# A nanobody against fructosamine kinase

The surface of fructosamine kinase that this nanobody covers runs from a strand near the N-terminus, across loops offering backbone groups, acidic side chains and a tryptophan, to a helical patch rich in aromatic rings.

Target sequence: MDTFVKNTTGRAADWEAAGLDWLARAEPDGGVRICRVLGRPDGGLELERIREAAPSKSAAGAFGQALAVTHDAGAPAFGAGPDGWEGDGYQGPAGQQLDLRLGSWGSWGEFCAAARVAPLVRAGRFGADERALFGKLCDRLRAGDFDDDDAPARCHGDLWSGNVLWTEDEVVLIDPTAFGGHRESDLAALSLFGAPHLREIIAGYQQVHPLQEGWEDRVALHQIHLMLLHAVLFGGGYVTRALEIARRYA

Starting nanobody: QVQLVETGGGSVQAGDSLTLSCAASERTDNLMWMGWYRQVPGKEREPVAALDLLRGEINYADSVEGRFTISRDNAKNTMYLRMSSLKPEDTAVYYCAALIFNRYGGRKLYWGQGTQVTVSS

Computed backbone of the complex, before any changes:
């Protein structure tokens, strides 16, 4: 078996391993295959290398079905970390990671406002009018305006196309920031930078777990966390995009 | 391991121009983002200009828009920051940074050592 040794160490490595293990627990039930942690050399991570193949519609349909199963494995609450994890997690690239707020919320909107939007707006360089706009978005989130009947899902948390490894028959996921979240957030991240065969992924997903009415209109809302994270780290167009989202849904 | 090396800093008068260069030590095929930050002693490092290669966008901080221009020479693995109409407020240590994706290693932000720009009135 070919392997990759990752330089991440300490609590950040523990965090990644916890997310991988937690997501992988759904595999026996038909969940998505997760890259395995093979060892912890010097407190780091030794990871399974995956033999990649070209994306296919068949693998995409299977991925969608399996992702719905992983999401349905659930979490005890919105904002919950992997089973057994204590404290906050980590987000952002190596070399400039930020804390990822975790906790226990019964409402997605309250979780999103308190743990995703508000902390990143405080960390960012926004003017008074911009902060007020995000405040209005948070008021709507806390009010439950975007809540639905879906239970907290076991989300990958960073499901952009670079973390999707295609094999001949299936997808393997890597590099999570896993937490209890809304299933639409993972799907929205997948569409953010384009994924091969996204139509087939969504179709497969809905065969297992039909998405709530209006989900297509909420895609941009579910991208707000990643846009704010990138705005804090990089500024520029990410600030503009985060404000566009806030204006649309505030 | 990618190393970023800044050159082109120095002391100039208000109104002058400078061009900073940031050379990468090796080819960066999985480059997602490159940019410049600056830091005044006692303050947090702040973004100045960026090339977002994933989104195909160029971004500037409000304080430098219209005066600074970021560009890249792919053949030389070098990014540039052309700074014109310099003001004393532009005095800072300028850092280049690059966000590089490694499939299993994830995204990593690499930093240069910094180069001093001093603008006298």
């Amino acid at each position: 078996m070919d392997t990759f040794v990752k330089n991440t160490t300490g609590r950040a490595a523990d965090w990644e391993a916890a997310g991988l293990d937690w997501l992988a627990r759904a595999e026996p039930d038909g969940g998505v295959r997760i890259c395995r942690v093979l060892g912890r050399p010097d407190g780091g991570l030794e990871l399974e290398r995956i033999r990649e193949a070209a994306p296919s519609k068949s693998a995409a349909g299977a991925f969608g079905q399996a992702l719905a199963v992983t999401h349905d494995a659930g979490a005890p609450a919105f904002g919950a970390g992997p089973d057994g994890w204590e404290g906050d997690g980590y987000q952002g690239p190596a070399g400039q990671q930020l804390d990822l707020r975790l906790g226990s919320w019964g409402s997605w909107g309250e979780f999103c406002a308190a743990a995703r939007v508000a902390p990143l707006v405080r960390a960012g360089r926004f003017g008074a009018d911009e902060r007020a706009l995000f405040g209005k978005l948070c008021d709507r989130l806390r009010a439950g305006d975007f809540d639905d009947d879906d239970a907290p899902a076991r989300c990958h948390g960073d499901l952009w196309s670079g973390n999707v490894l295609w094999t001949e028959d299936e997808v393997v996921l890597i590099d999570p920031t896993a937490f209890g979240g809304h299933r639409e957030s993972d799907l929205a991240a997948l569409s953010l930078f384009g994924a091969p065969h996204l139509r087939e992924i969504i179709a497969g997903y809905q065969q297992v777990h039909p998405l709530q009415e209006g989900w297509e209109d909420r895609v941009a809302l579910h991208q707000i966390h990643l846009m704010l994270l990138h705005a804090v780290l990089f500024g520029g167009g990410y600030v503009t995009r985060a404000l566009e989202i806030a204006r649309r849904y505030a | 391991q990618v190393q970023l090396v800044e050159t082109g800093g120095g002391s100039v008068q208000a109104g002058d121009s400078l061009t900073l260069s940031c050379a990468a030590s090796e080819r960066t095929d999985n480059l997602m983002w490159m940019g410049w930050y600056r830091q005044v002693p006692g303050k947090e490092r702040e973004p100045v200009a960026a090339l977002d290669l994933l989104r195909g966008e160029i971004n500037y901080a409000d304080s430098v828009e219209g005066r600074f221009t970021i560009s890249r020479d792919n053949a030389k693995n070098t990014m540039y920051l052309r700074m014109s109409s310099l003001k004393p407020e532009d005095t800072a240590v300028y850092y280049c940074a690059a966000l590089i994706f490694n499939r299993y290693g994830g995204r990593k932000l690499y930093w240069g050592q910094g180069t001093q720009v001093t603008v006298s009135s």

Residues are numbered sequentially along each chain, without an antibody numbering scheme. All structures and outcomes here are computed, with no experiment behind them. Each step makes one or more swaps in the current lead, the best nanobody so far.

## CDR3 and the central loops

What do L54R, F101P and G105V together do to binding? They are predicted to weaken it greatly. In the starting nanobody, L54 rests on target F193, F101 lies against target W160 and G162, and G105 grazes target F4 and K6. The variant cannot be placed reliably on the target. Proline removes a ring and may distort CDR3, but no single swap can be blamed.

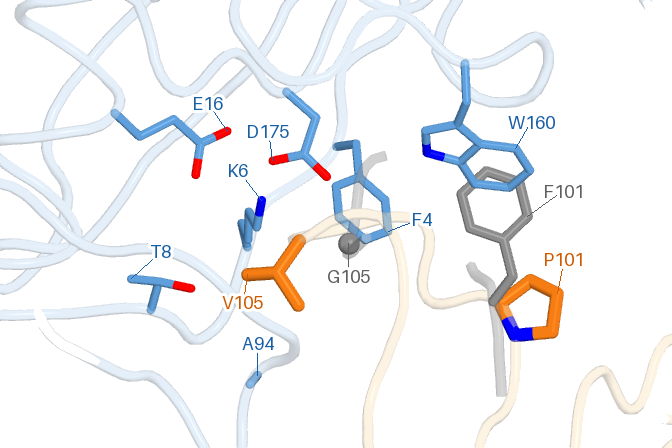
G105V and F101P laid onto the earlier pose near target F4, K6 and W160, with old side chains gray, new ones orange and target residues blue. In every panel, a dashed line is a polar contact in that particular model; the text counts only contacts that most of the models share.

With K108T, does the binder hold on any differently? Yes, it is predicted to hold on better, and this becomes the current lead. Both side chains sit against target A94, while binder N102 gains a contact with target F4. A branched threonine may steady CDR3, though the contacts do not clearly explain the gain.

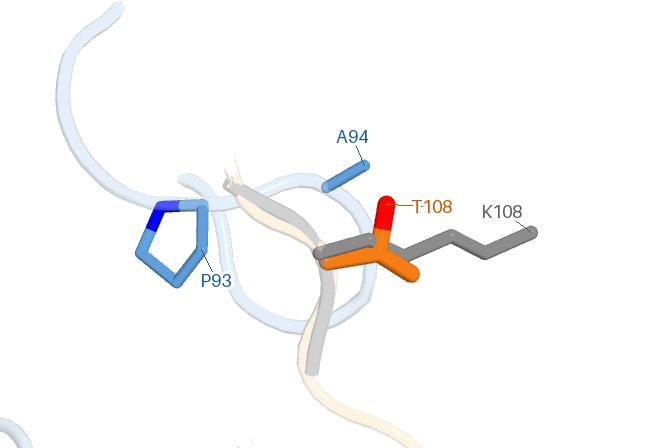
K108T beside target P93 and A94.

Should F101S be considered a downgrade? Yes, a predicted downgrade. The ring covers target W160 and G162, whereas serine finds no lasting partner, and binder R103 also comes away from target L165. A small polar group probably cannot replace that broad nonpolar surface.

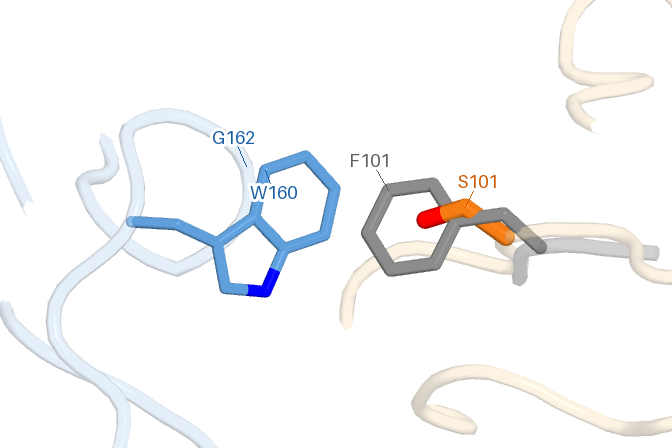
F101S beside target W160 and G162.

Y104R with R107S, and binding? The pair sharply impairs it in the prediction. Binder Y104 lies against target F4, R49 and L165 and hydrogen bonds to target K6 and I50. Arginine keeps only the first two contacts and brings its positive charge near target R49. Binder S107 retains the backbone bond to target A94 but gives up arginine's contact with target W160 and its hydrogen bond to target H230. Either swap could be costly.

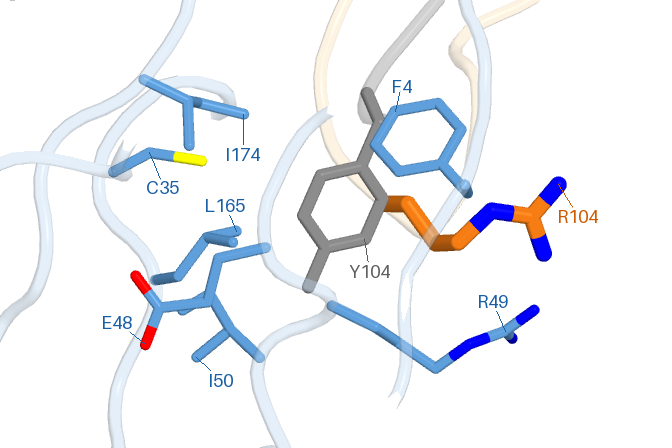
Y104R among target F4, R49, I50 and L165.

## The aromatic patch and its surroundings

What does W33Y do to binding? Nothing notable: predicted binding holds steady, and the swap is not kept. Either CDR1 ring leans on target F234, so the smaller one appears sufficient.

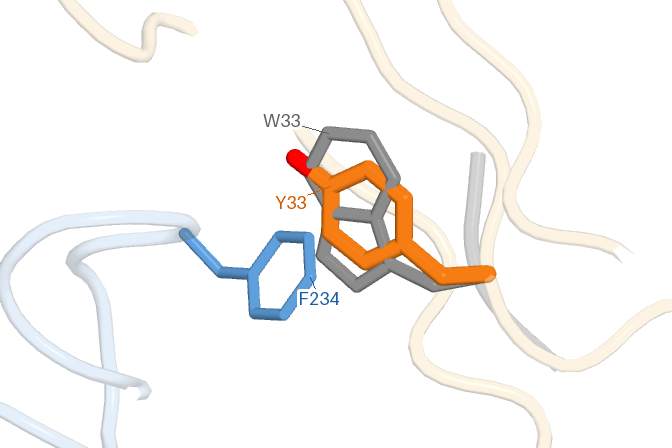
W33Y beside target F234.

Do D52E and F101Y change the binder's hold? Yes, its modelled hold loosens. The longer acid in CDR2 still hydrogen bonds to target Y238, although binder R55 loses contact with that ring. Binder Y101 keeps the phenylalanine's contacts and adds a hydrogen bond to the backbone of target G162. An extra bond need not repay the cost of taking a hydroxyl out of water, but the two swaps cannot be separated here.

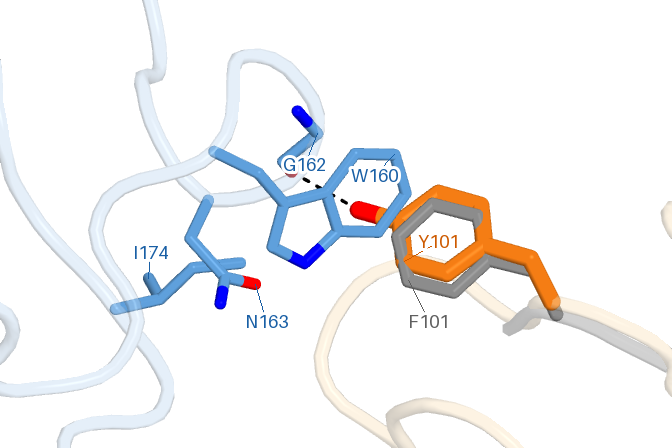
F101Y near target W160, G162, N163 and I174.

Is L54I with G105H a downgrade? No, it is predicted to be a lateral move, and the current lead stays. Isoleucine meets target F193 as leucine does. Histidine reaches target K6 and N7 and bonds to the latter's backbone. Next door, binder Y104 gains a hydrogen bond to target R49 but loses its bond to target I50 and its contact with target L165, so gains and losses may cancel.

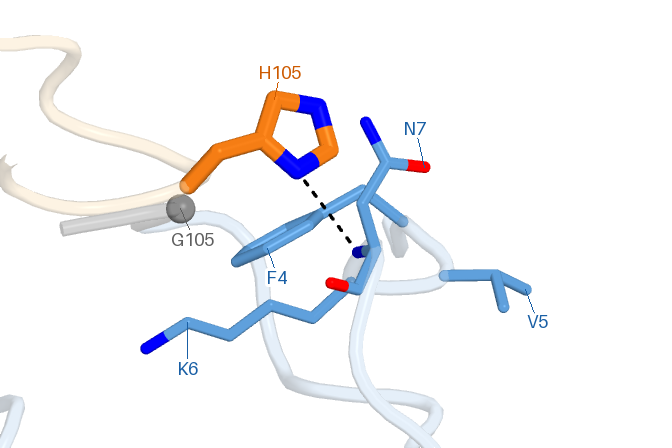
G105H along target F4, V5, K6 and N7.

## The flanks and tip of CDR3

L99F, T108S and L109K: their effect on binding? They impair it severely in the model. In the current lead, L99 and L109 both nestle against target P93 and F234, and T108 touches target A94. No dependable arrangement emerges for the variant. A bulkier ring and a new charge plausibly disrupt this nonpolar cluster.

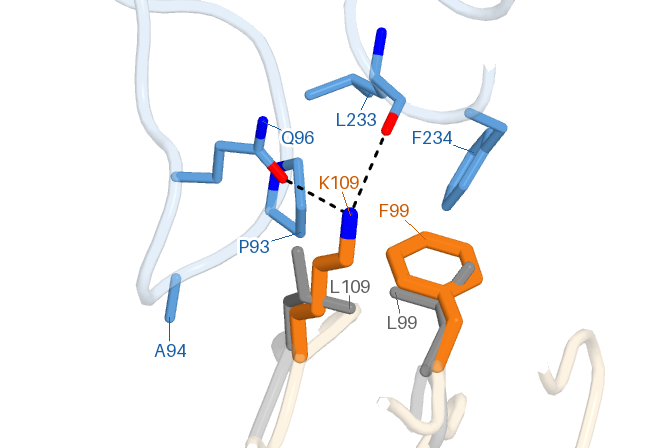
L109K and L99F near target P93, A94, Q96 and F234.

What do R55I and R103I do to binding? They are expected to weaken it greatly. Binder I55 keeps the contact with target Y238 and adds target F193. Binder I103 still touches target L165 but cannot make arginine's salt bridge to target E52 or its hydrogen bond to the backbone of target G162. Those polar losses are the likelier cause, though this pair does not isolate them.

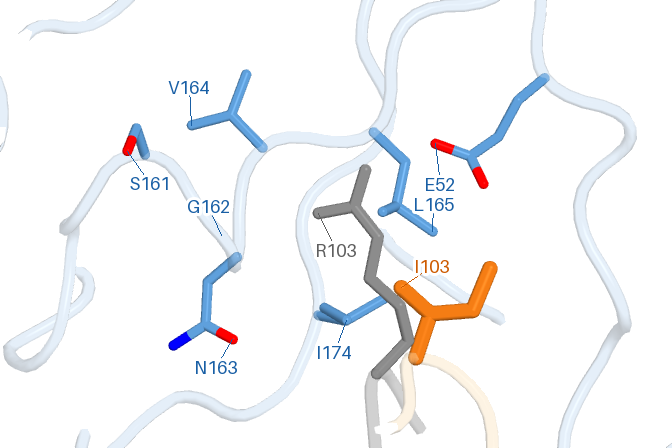
R103I near target E52, G162 and L165.

With W33Y, L54M and Y104R, does the binder hold on differently? Not really: the predicted hold is much the same, and none is carried forward. Binder Y33 stays on target F234, and R104 again gives up tyrosine's hydrogen bonds. The flexible M54 extends beyond target F193 to target F234 and Y238, which may compensate.

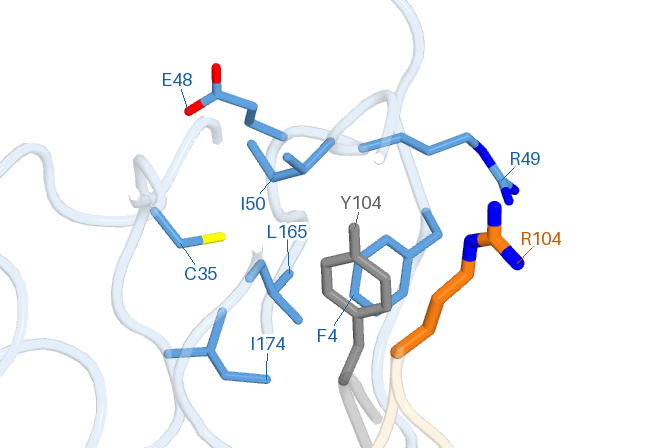
Y104R in the triple variant, near target F4, R49, I50 and L165.

Should Y104R alone count as a downgrade? Yes, a large predicted one. The bonds to target K6 and I50 and the contact with target L165 disappear, the new charge sits near target R49, and binder R103 loses its bond to target G162. These changes probably hurt when nothing offsets them. By comparison, W33Y, L54M or both appear to cover the cost in the previous step.

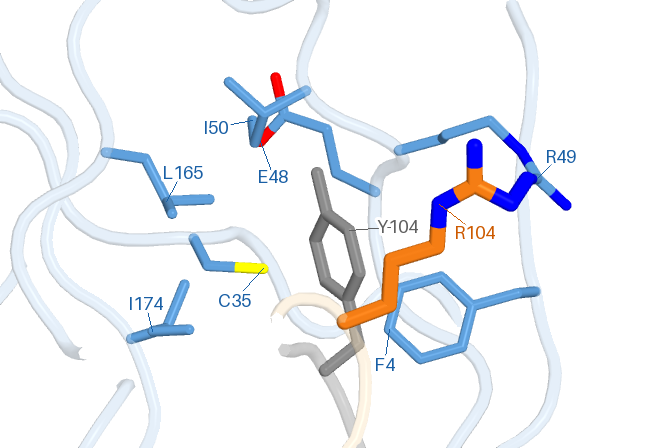
Y104R alone, near target F4, R49, I50 and L165.

G105W, T108V and L109I, and binding? The computed result is much poorer binding. Tryptophan settles on target F4 and K6, which glycine only brushes, and valine stays on target A94. Binder I109 keeps its backbone bond to target A94 but trades leucine's contacts with target P93 and F234 for target G95. Side-chain shape may therefore matter at 109, although the other swaps could contribute.

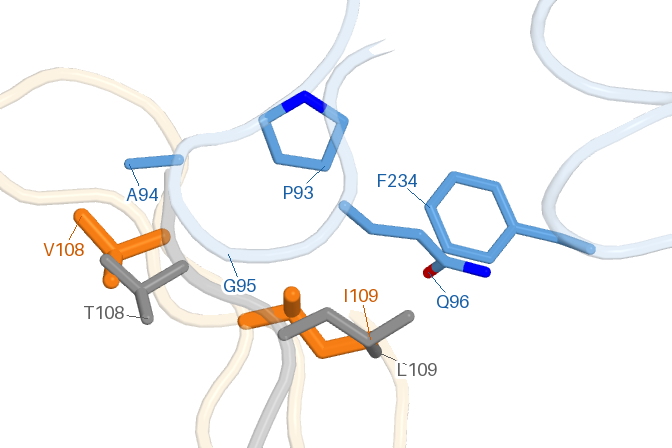
L109I and T108V near target P93, A94, G95, Q96 and F234.

What does R103Y do to binding? It drastically weakens predicted binding, leaving no trustworthy placement of the nanobody. Tyrosine cannot reproduce arginine's salt bridge to target E52. Together with the earlier isoleucine variant, this suggests that the site needs a long, positively charged hydrogen-bond donor.

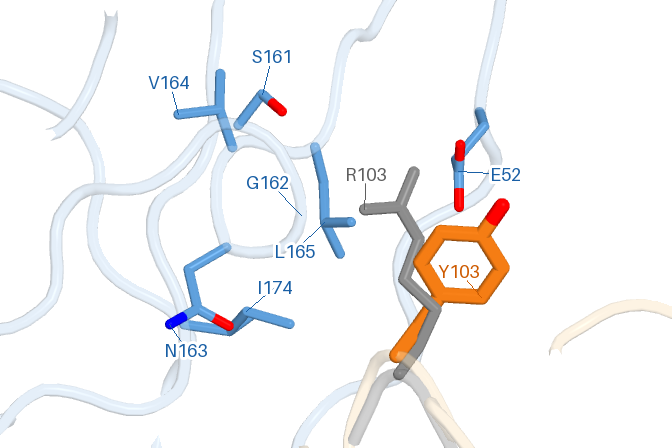
R103Y near target E52, G162 and L165.

## The target's N-terminal strand

Do L54M, Y104R and G105Q alter the binder's hold? Yes, it is predicted to hold on better, and all three enter the current lead. Methionine keeps leucine's contact with target F193, and R104 still faces the like charge of target R49. Where glycine offers almost nothing, Q105 lies along target K6 and N7, hydrogen bonding to the backbones of target V5 and N7 and to the N7 side chain. Binder R103 also keeps its bond to target G162 this time. The glutamine network plausibly helps outweigh the cost of Y104R, though M54 may share the credit.

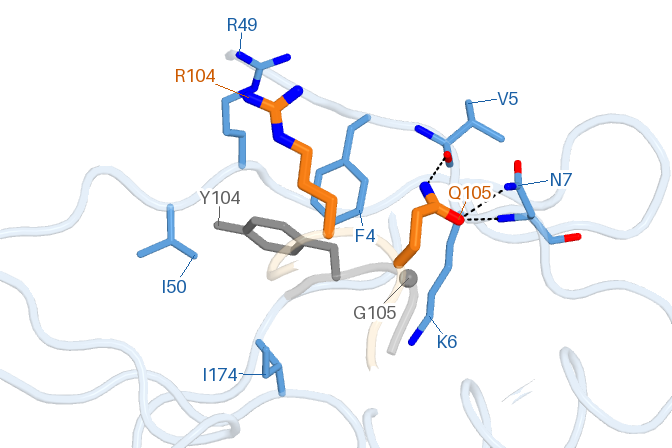
Y104R and G105Q near target F4, V5, K6, N7 and R49.

Is F101L with Q105T a downgrade from the current lead? Yes, according to the prediction. Leucine touches target W160 but loses the ring's contact with target G162. Threonine meets target F4 and K6, with a backbone hydrogen bond to the latter, but glutamine's bonds to target V5 and N7 are gone. Both replacements may simply lack the reach.

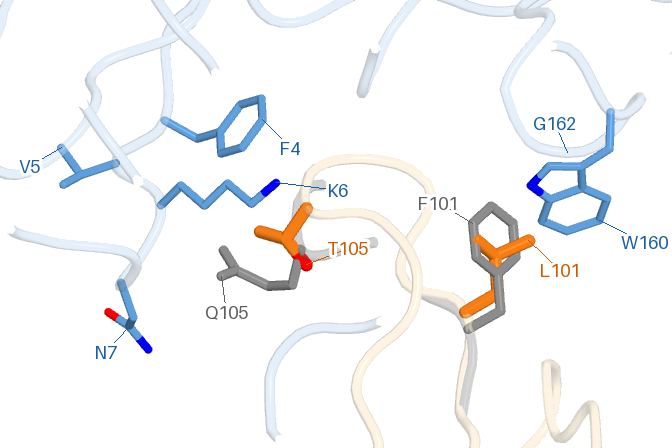
Q105T and F101L near target V5, K6, N7, W160 and G162.

## CDR1 and CDR2 at the helices

W33Y with L53K, and binding? The pair improves predicted binding, and both are kept. Binder Y33 rests on target F234 as tryptophan does, and neither residue at 53 has a steady target partner. Elsewhere, binder Y37 moves its hydrogen bond from the backbone of target L233 to that of F234, and binder M54 gains target H230. Binder N59 leaves target G236, and binder R55 nears the like charge of target R241. Since W33Y alone is neutral in an earlier lead, K53 may act indirectly, but the contacts do not settle the cause.

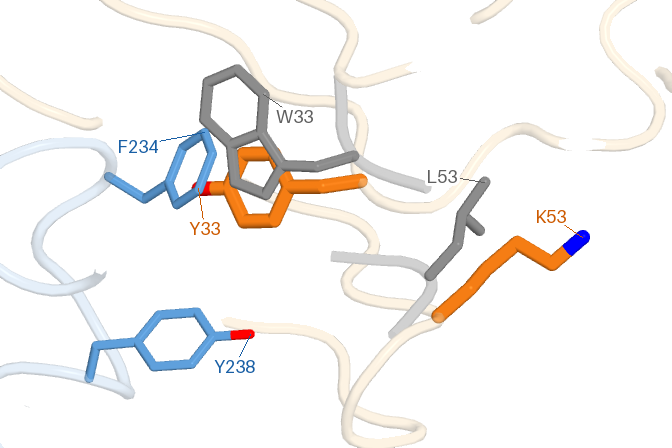
W33Y and L53K with target F234 and Y238.

## The whole interface

The best design overall carries W33Y, L53K, L54M, Y104R, G105Q and K108T. It is predicted to bind far better than the start, with a confidently modelled interface.

Final nanobody: QVQLVETGGGSVQAGDSLTLSCAASERTDNLMYMGWYRQVPGKEREPVAALDKMRGEINYADSVEGRFTISRDNAKNTMYLRMSSLKPEDTAVYYCAALIFNRRQGRTLYWGQGTQVTVSS

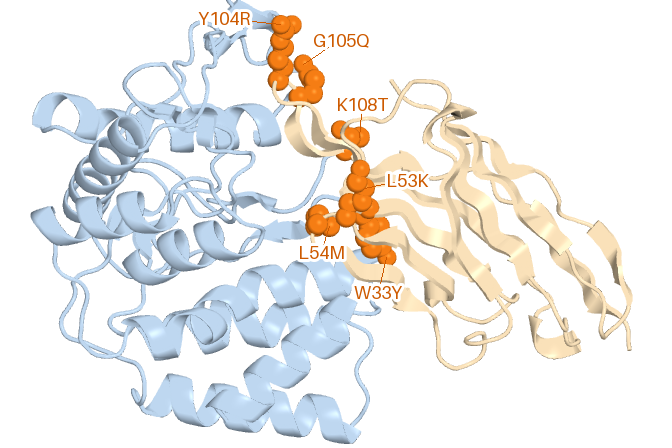
The final complex, with the target pale blue, the binder pale orange and side chains that differ from the start as orange spheres.

The predictions favor a binder anchored through CDR3. They prefer phenylalanine at 101 against target W160 and G162, arginine at 103 paired with target E52, and, alongside M54 and R104, glutamine at 105 bonding to target V5 and N7. Threonine is preferred to lysine at 108. Leucines at 99 and 109 against target P93 and F234, and arginine at 107 against target W160 and H230, also look worth keeping, though that evidence comes from combined swaps.

The target's aromatic patch appears more forgiving, accepting tryptophan or tyrosine at binder position 33 and leucine, isoleucine or methionine at 54. The predictions argue against removing the ring at 101, removing the charge at 103, disturbing the leucine pair, or placing arginine at 104 without compensating swaps.